Engineer: The target is the lasso peptide biosynthesis PqqD family chaperone from Amycolatopsis halotolerans.

Target sequence: MATANDCVRAEKRELTLALQLSDHVTMTSVDDSVVLLDERKGRYWQLNSTAAGILRELVAGSRPEDLRDRLAAASGADRDTVERDMRDFVRQLQSAGLISGR

Starting minibinder sequence: QFRDFLNQGEDDIYVYDLNRENAGIPWQEAEKFFNKKASEEEEEEFEQLRERYFSILEEADDEEELSEESREELVELLRILLEMIQEISEENQ

Structure prediction before any mutation:
Amino acid sequence: MATANDCVRAEKRELTLALQLSDHVTMTSVDDSVVLLDERKGRYWQLNSTAAGILRELVAGSRPEDLRDRLAAASGADRDTVERDMRDFVRQLQSAGLISGR
Amino acid sequence: QFRDFLNQGEDDIYVYDLNRENAGIPWQEAEKFFNKKASEEEEEEFEQLRERYFSILEEADDEEELSEESREELVELLRILLEMIQEISEENQ
Repeated sequence: MATANDCVRAEKRELTLALQLSDHVTMTSVDDSVVLLDERKGRYWQLNSTAAGILRELVAGSRPEDLRDRLAAASGADRDTVERDMRDFVRQLQSAGLISGR
Repeated sequence: QFRDFLNQGEDDIYVYDLNRENAGIPWQEAEKFFNKKASEEEEEEFEQLRERYFSILEEADDEEELSEESREELVELLRILLEMIQEISEENQ
């Protein structure tokens, strides 16, 4: 007799993959934007206010799908477009070593 | 580069390597912040930090690349700059 615990476990693992700034990265708010300094590579990133807001929310633990829905509603942008842009942004930061997931 | 949602009328997301072409960009953005938020004394501290930063770049001007030591010092000066910005932001909250 199968149980529903397998489905709950899968959802729990997905929800616990939180993003963190890497240890060598400093995040500084400048007005509505954000600067990330990669102290290891000697590189900096300037994020516009939209990207800064997304990063702050995800690092704070907001669920990506909830954030996507809020951003789409607030901006009027297509939900799939917002999701794609968010995904590509996160991949870019991960690829650059600025954030990591657990 | 994606531009559909994230650039809705805003400036692009920028990545700057610390090299002679891009070394000044963080300081231009910081100057705007200091002009709006900082005391005269804090602006003087900013200018001294900026002068030190660019003097290191000028010393390396005849090199094809920055030495590791120079690059580390430039990064340290940027870290100090960002700490000053953070402190001023917290004081003005």

Every structure and binding effect discussed here is predicted by computation, not measured.

What does F2Y/D12A/I13V do to the starting binder?

Analyst: It is predicted to stabilize the complex, and becomes the working design. In the binder's loop, D12 only grazes target Q46, whereas A12 forms a backbone hydrogen bond with target N48. Next door, on the strand, V13 keeps isoleucine's contact with target F89 and trades L47 for W45. Binder Y2 touches target D85 less than F2 does. Better backbone pairing may help, but no single replacement can take the credit.

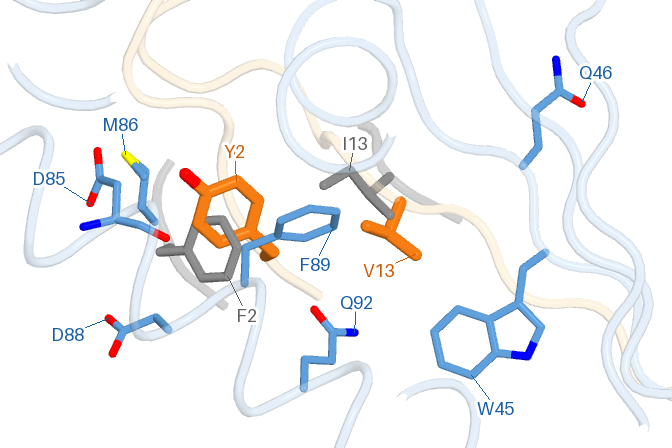
I13V and F2Y near target W45, D85 and F89, with old side chains gray, new ones orange and target residues blue. Dashes in these pictures mark polar contacts in a single prediction; the text goes by what most predictions agree on, which may be fewer bonds.

Engineer: What about D4Q/L18I/P26F on that design?

Analyst: This mutant is predicted to destabilize the complex, so it is dropped. Binder I18 keeps leucine's contacts with target G42 and adds Y44. In the binder's first helix, F26 reaches target V35 as well as Y44, while position 4 has no steady partner either way. The added contacts don't explain the loss.

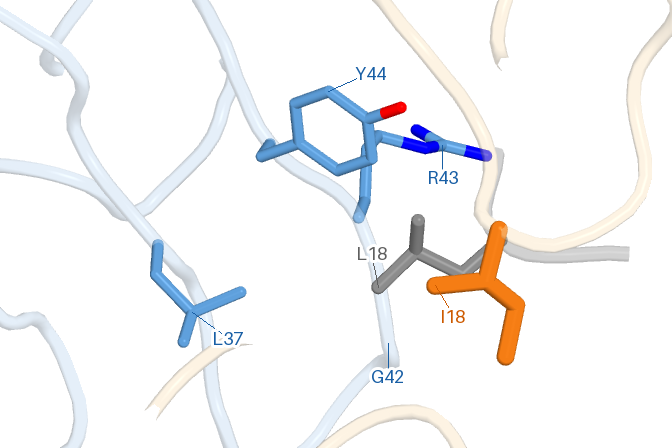
L18I beside target L37, G42, R43 and Y44.

Engineer: And L78M, in the binder's third helix?

Analyst: It is predicted to stabilize the complex greatly, and joins the working design. Leucine rests against target L37, while methionine lies against both L37 and Y44. Its longer, flexible side chain probably fits this hydrophobic patch better. Elsewhere, binder F5 gains contact with target L71 and a backbone hydrogen bond to D85, though binder I85 leaves target T28.

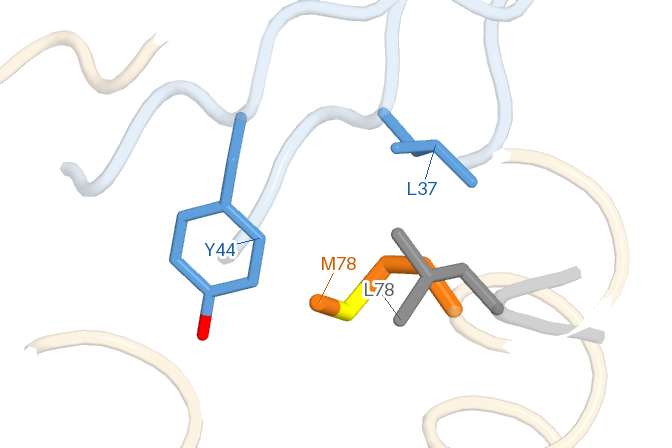
L78M with target L37 and Y44.

Engineer: How does N7E fare?

Analyst: Strong destabilization is predicted. Neither side chain at this binder loop position holds a steady target contact, but nearby F5 loses target L71, V82 and its hydrogen bond to D85. The added negative charge may unsettle an already acidic loop.

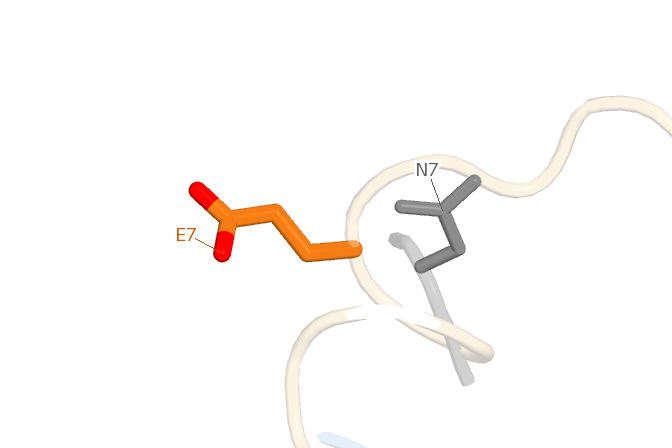
N7E, with no target residue close enough to draw.

Engineer: What happens with A12V/R71E/L82N?

Analyst: It is predicted to destabilize the complex severely, and the binder cannot be placed reliably. In the working design, A12 pairs with the backbone of target N48, R71 has no steady partner, and L82 covers target T28, V35 and L37. Polar asparagine plausibly suits that largely nonpolar patch poorly, though the other replacements may contribute.

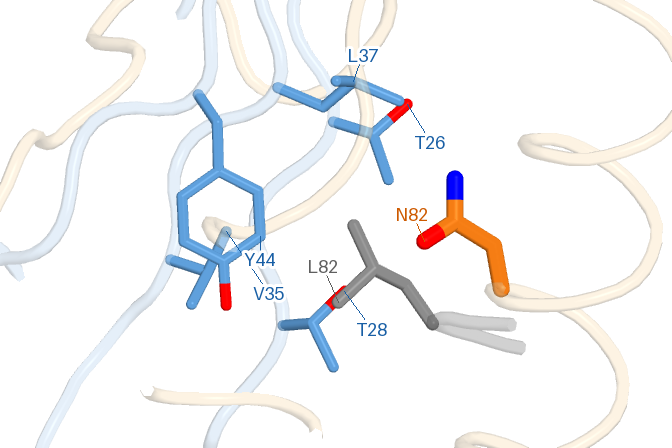
L82N laid onto the earlier design's pose, near target T28, V35 and L37.

Engineer: And D11T/V13Q/L18W?

Analyst: The prediction is a much less stable complex, with no dependable binding arrangement. Beforehand, binder V13 nestles among target W45, L47 and F89, binder L18 sits against target G42, and binder D11 brushes target N48. Glutamine may bury a polar group and tryptophan may crowd the end of the strand, but their effects can't be separated.

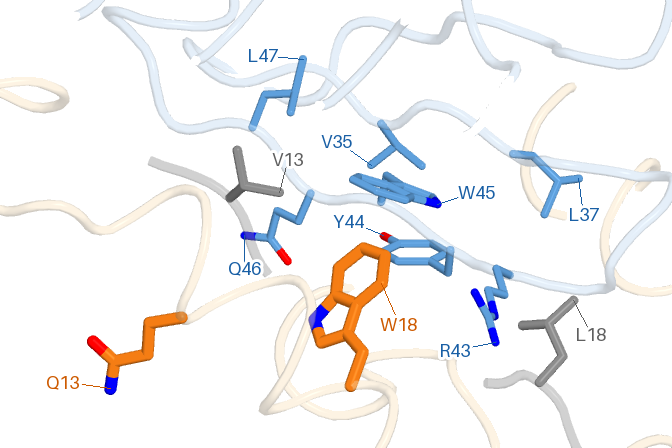
L18W and V13Q laid onto the earlier design's pose, near target Y44, W45 and L47.

Engineer: What does F5H do?

Analyst: It is predicted to destabilize the complex sharply. From the binder's loop, F5 fills a site lined by target T50, L71, S75, A77, V82 and D85. Histidine gives all that up, making only a backbone hydrogen bond to target N48, and binder L6 loses its bond to target D85. The smaller, more polar ring seems unable to anchor the loop.

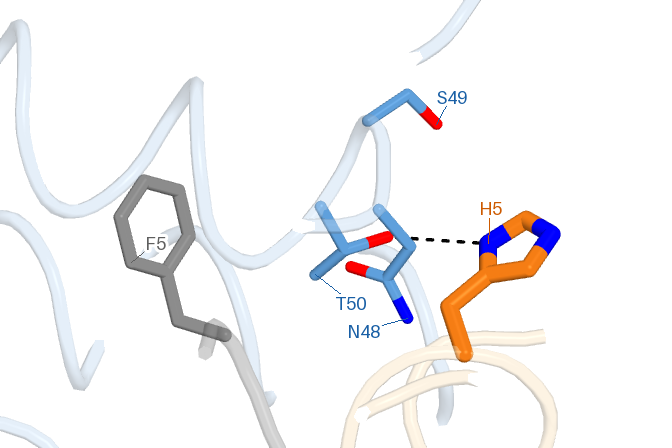
F5H near target N48, S49 and T50, with the old binder laid onto the new pose.

Engineer: How about E29R, in the binder's first helix?

Analyst: A large destabilization is predicted. Glutamate only skims target Q46, whereas arginine lies against it and forms a hydrogen bond. That looks like a gain, so the contacts don't account for the result.

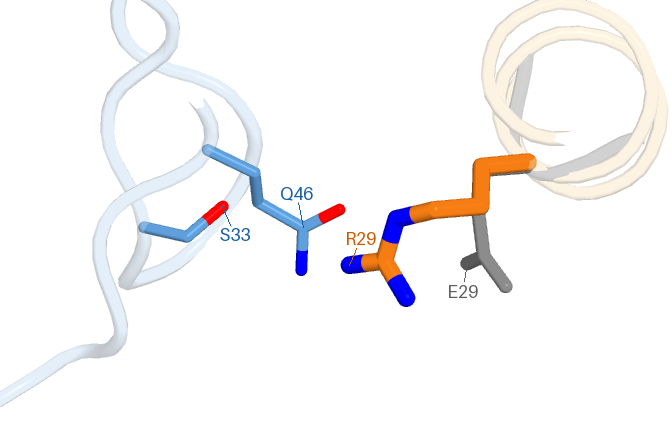
E29R with target S33 and Q46.

Engineer: What comes of D4F?

Analyst: It is predicted to destabilize the complex heavily, leaving the binder's placement uncertain. Binder D4 makes only glancing contact with target D85, which explains little. Perhaps another aromatic ring beside binder F5 changes the loop's preferred shape.

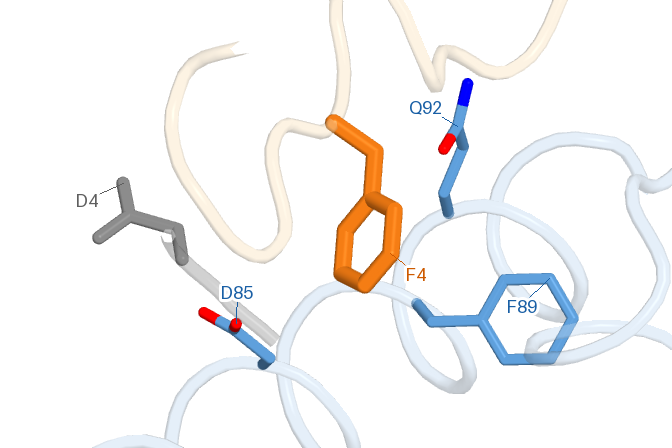
D4F laid onto the earlier design's pose, near target D85, F89 and Q92.

Engineer: And E29V?

Analyst: This replacement is predicted to destabilize the complex. Valine keeps glutamate's faint contact with target Q46 and brushes V30 and Y44 without settling against them. Valine is generally less comfortable in a helix, but that wouldn't explain the arginine result, so the preference for glutamate remains unclear.

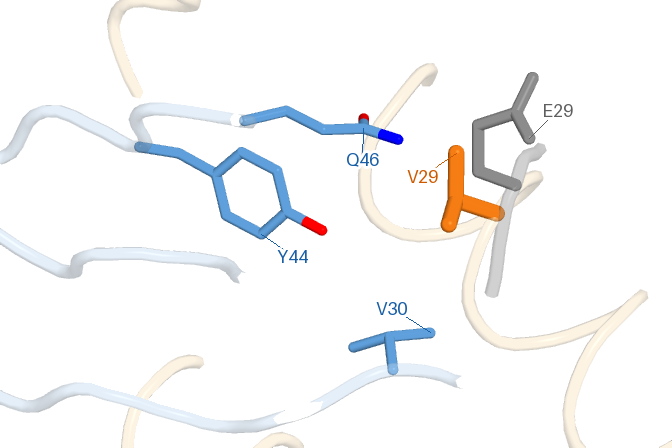
E29V near target V30, Y44 and Q46.

Engineer: What is the outcome for F5W/A12L/E29D?

Analyst: The complex is predicted to be strongly destabilized. Binder W5 retains target T50, V82 and D85 but loses L71, S75, A77 and the backbone hydrogen bond. Binder L12 adds contact with target T50, A51 and F89, while binder L6 loses T50 and A51. Binder D29 gains a hydrogen bond to target Q46. The bulkier loop residues may displace existing anchors, though none is tested alone.

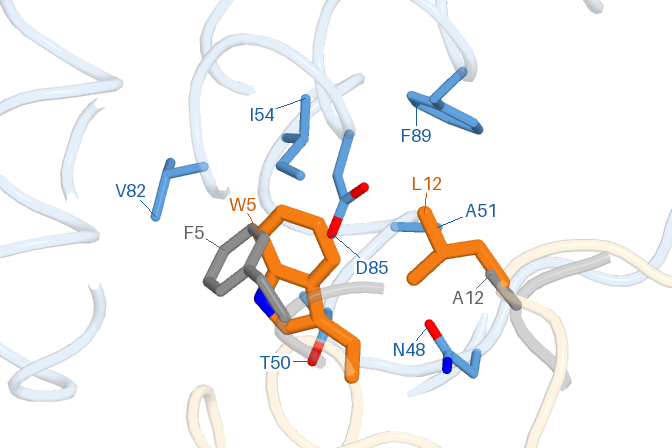
F5W and A12L among target N48, T50, A51, V82, D85 and F89.

Engineer: How does V75H do?

Analyst: It is predicted to destabilize the complex greatly. Valine, on the binder's third helix, leans against target E39, while the histidine mutant has no trustworthy placement. The larger ring may not fit where the helix meets that target loop.

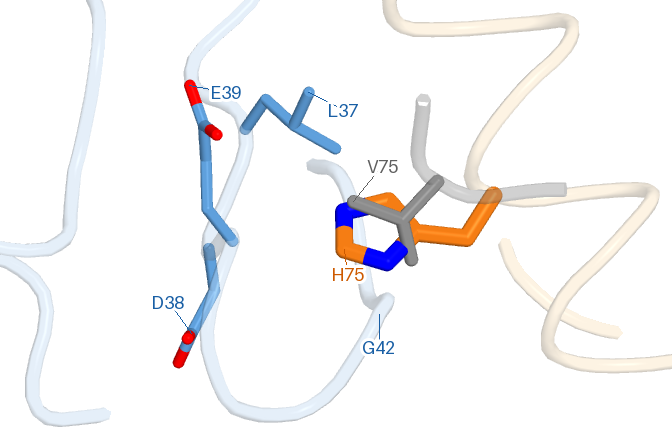
V75H near target L37, D38, E39 and G42.

Engineer: What about P26L?

Analyst: It is predicted to stabilize the complex, and enters the working design. Both proline and leucine contact target Y44, and binder V15 loses its contact with target R43, so the contacts offer no clear cause. Leucine may suit the binder's helix or the target's tyrosine ring better. The earlier phenylalanine here came with other replacements, so it is no clean comparison.

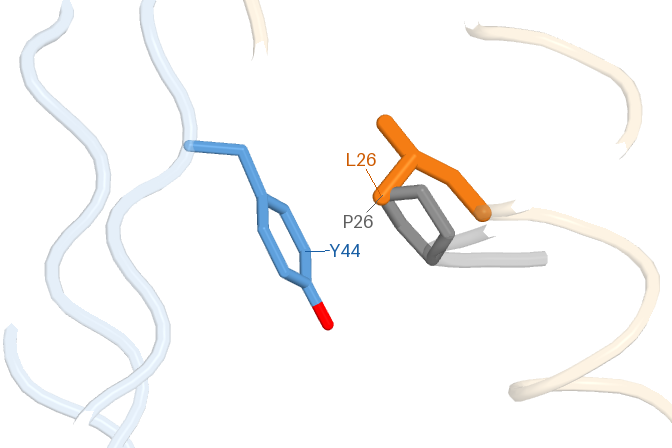
P26L beside target Y44.

Engineer: And F5R?

Analyst: Severe destabilization is predicted. Arginine abandons the site that phenylalanine occupies and merely grazes target N48. Binder L6 also loses target F89 and its hydrogen bond to N48. Although target D85 is acidic, this site appears to favor a nonpolar ring of the appropriate size over a positive charge.

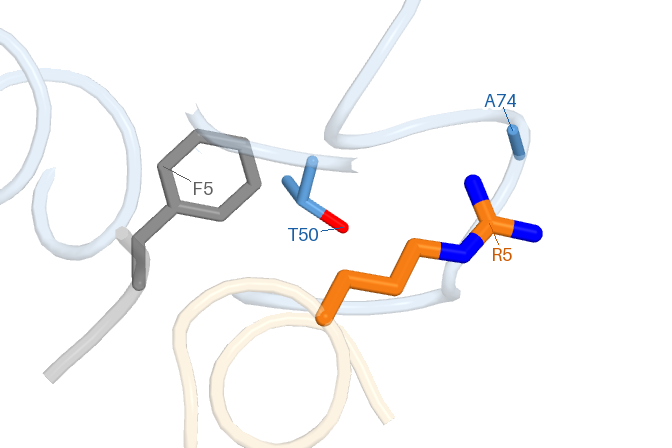
F5R near target T50 and A74, with the old binder laid onto the new pose.

Engineer: What does N7E/Y14Q/Y16I give?

Analyst: This mutant is predicted to destabilize the complex by a wide margin. The binder's strand stays paired, Q14 with target Q46 and I16 with target Y44, as backbone bonds can survive side-chain changes. However, binder E7 loses asparagine's light touch on target N48, and binder F5 loses target L71, A77 and V82. That resembles N7E alone, so the tyrosine replacements aren't necessarily to blame.

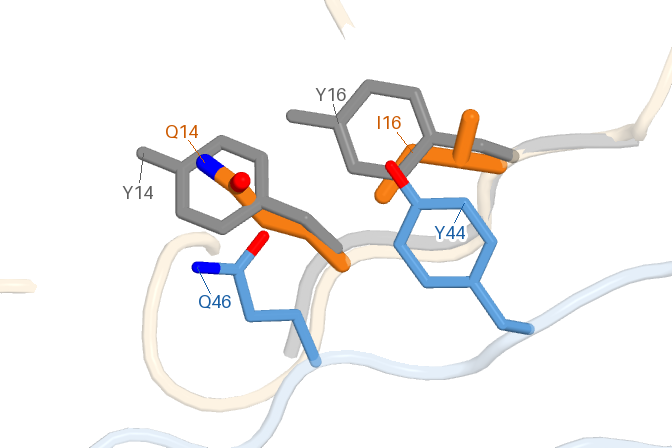
Y16I and Y14Q with target Y44 and Q46.

Engineer: How about F5W/R71A/L82K?

Analyst: It is predicted to destabilize the complex drastically, with no reliable pose from which to read new contacts. Binder R71 only skirts target R40, K41 and G42, but binder F5 and L82 each occupy a largely nonpolar site. Enlarging one and charging the other probably disturbs both, though the share of each is unknown.

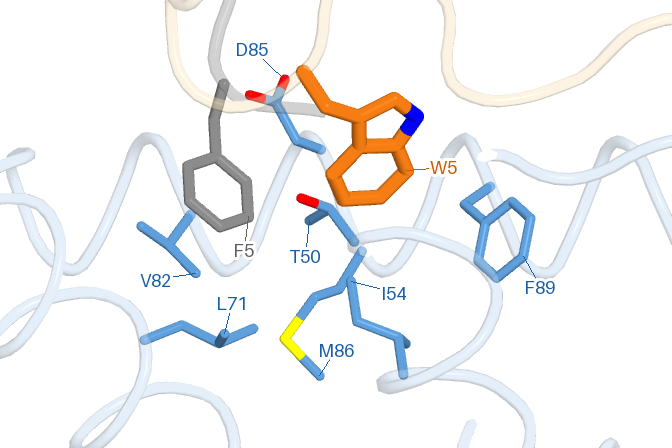
F5W among target T50, L71, V82, D85 and F89.

Engineer: Which design comes out best overall?

Analyst: The one carrying F2Y/D12A/I13V/P26L/L78M, which is predicted to form a far more stable complex than the start, with a confidently modelled interface.

Its sequence: QYRDFLNQGEDAVYVYDLNRENAGILWQEAEKFFNKKASEEEEEEFEQLRERYFSILEEADDEEELSEESREELVELMRILLEMIQEISEENQ

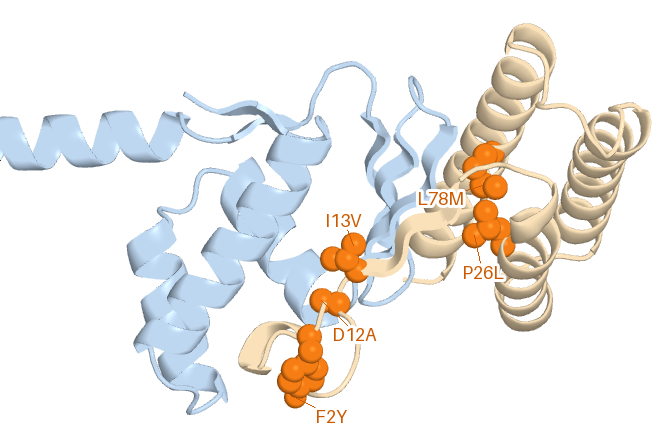
The whole final complex, with the target pale blue, the binder pale orange and side chains that differ from the start as orange spheres.

Engineer: So what does this target want from a binder?

Analyst: The predictions favor a loop, a strand and a helical face working together. In the binder's loop, they favor phenylalanine at 5, against target L71, A77 and V82, with leucine at 6 reaching target T50 and F89.

Binder positions 12, 14, 16 and 18 pair through the backbone with target N48, Q46, Y44 and G42. The favored design has alanine at 12 and compact hydrophobic valines at 13 and 15, against target W45.

On the binder's helices, the predictions favor methionine at 78 spanning target L37 and Y44, leucine at 26 on target Y44, leucine at 82 over target V35 and L37, and a small valine at 75. Around these, binder D17, K37 and R79 form salt bridges with target R43, D31 and E39, respectively, though none is tested by replacement.

The predictions disfavor histidine or arginine at binder position 5, phenylalanine at 4, glutamate at 7, histidine at 75, and arginine or valine at 29. Tryptophan at 5 and polar side chains at 13 or 82 also look unfavorable, but only on the evidence of combined replacements. Above all, the predictions favor keeping the binder's hydrophobic anchors seated over simply adding contacts.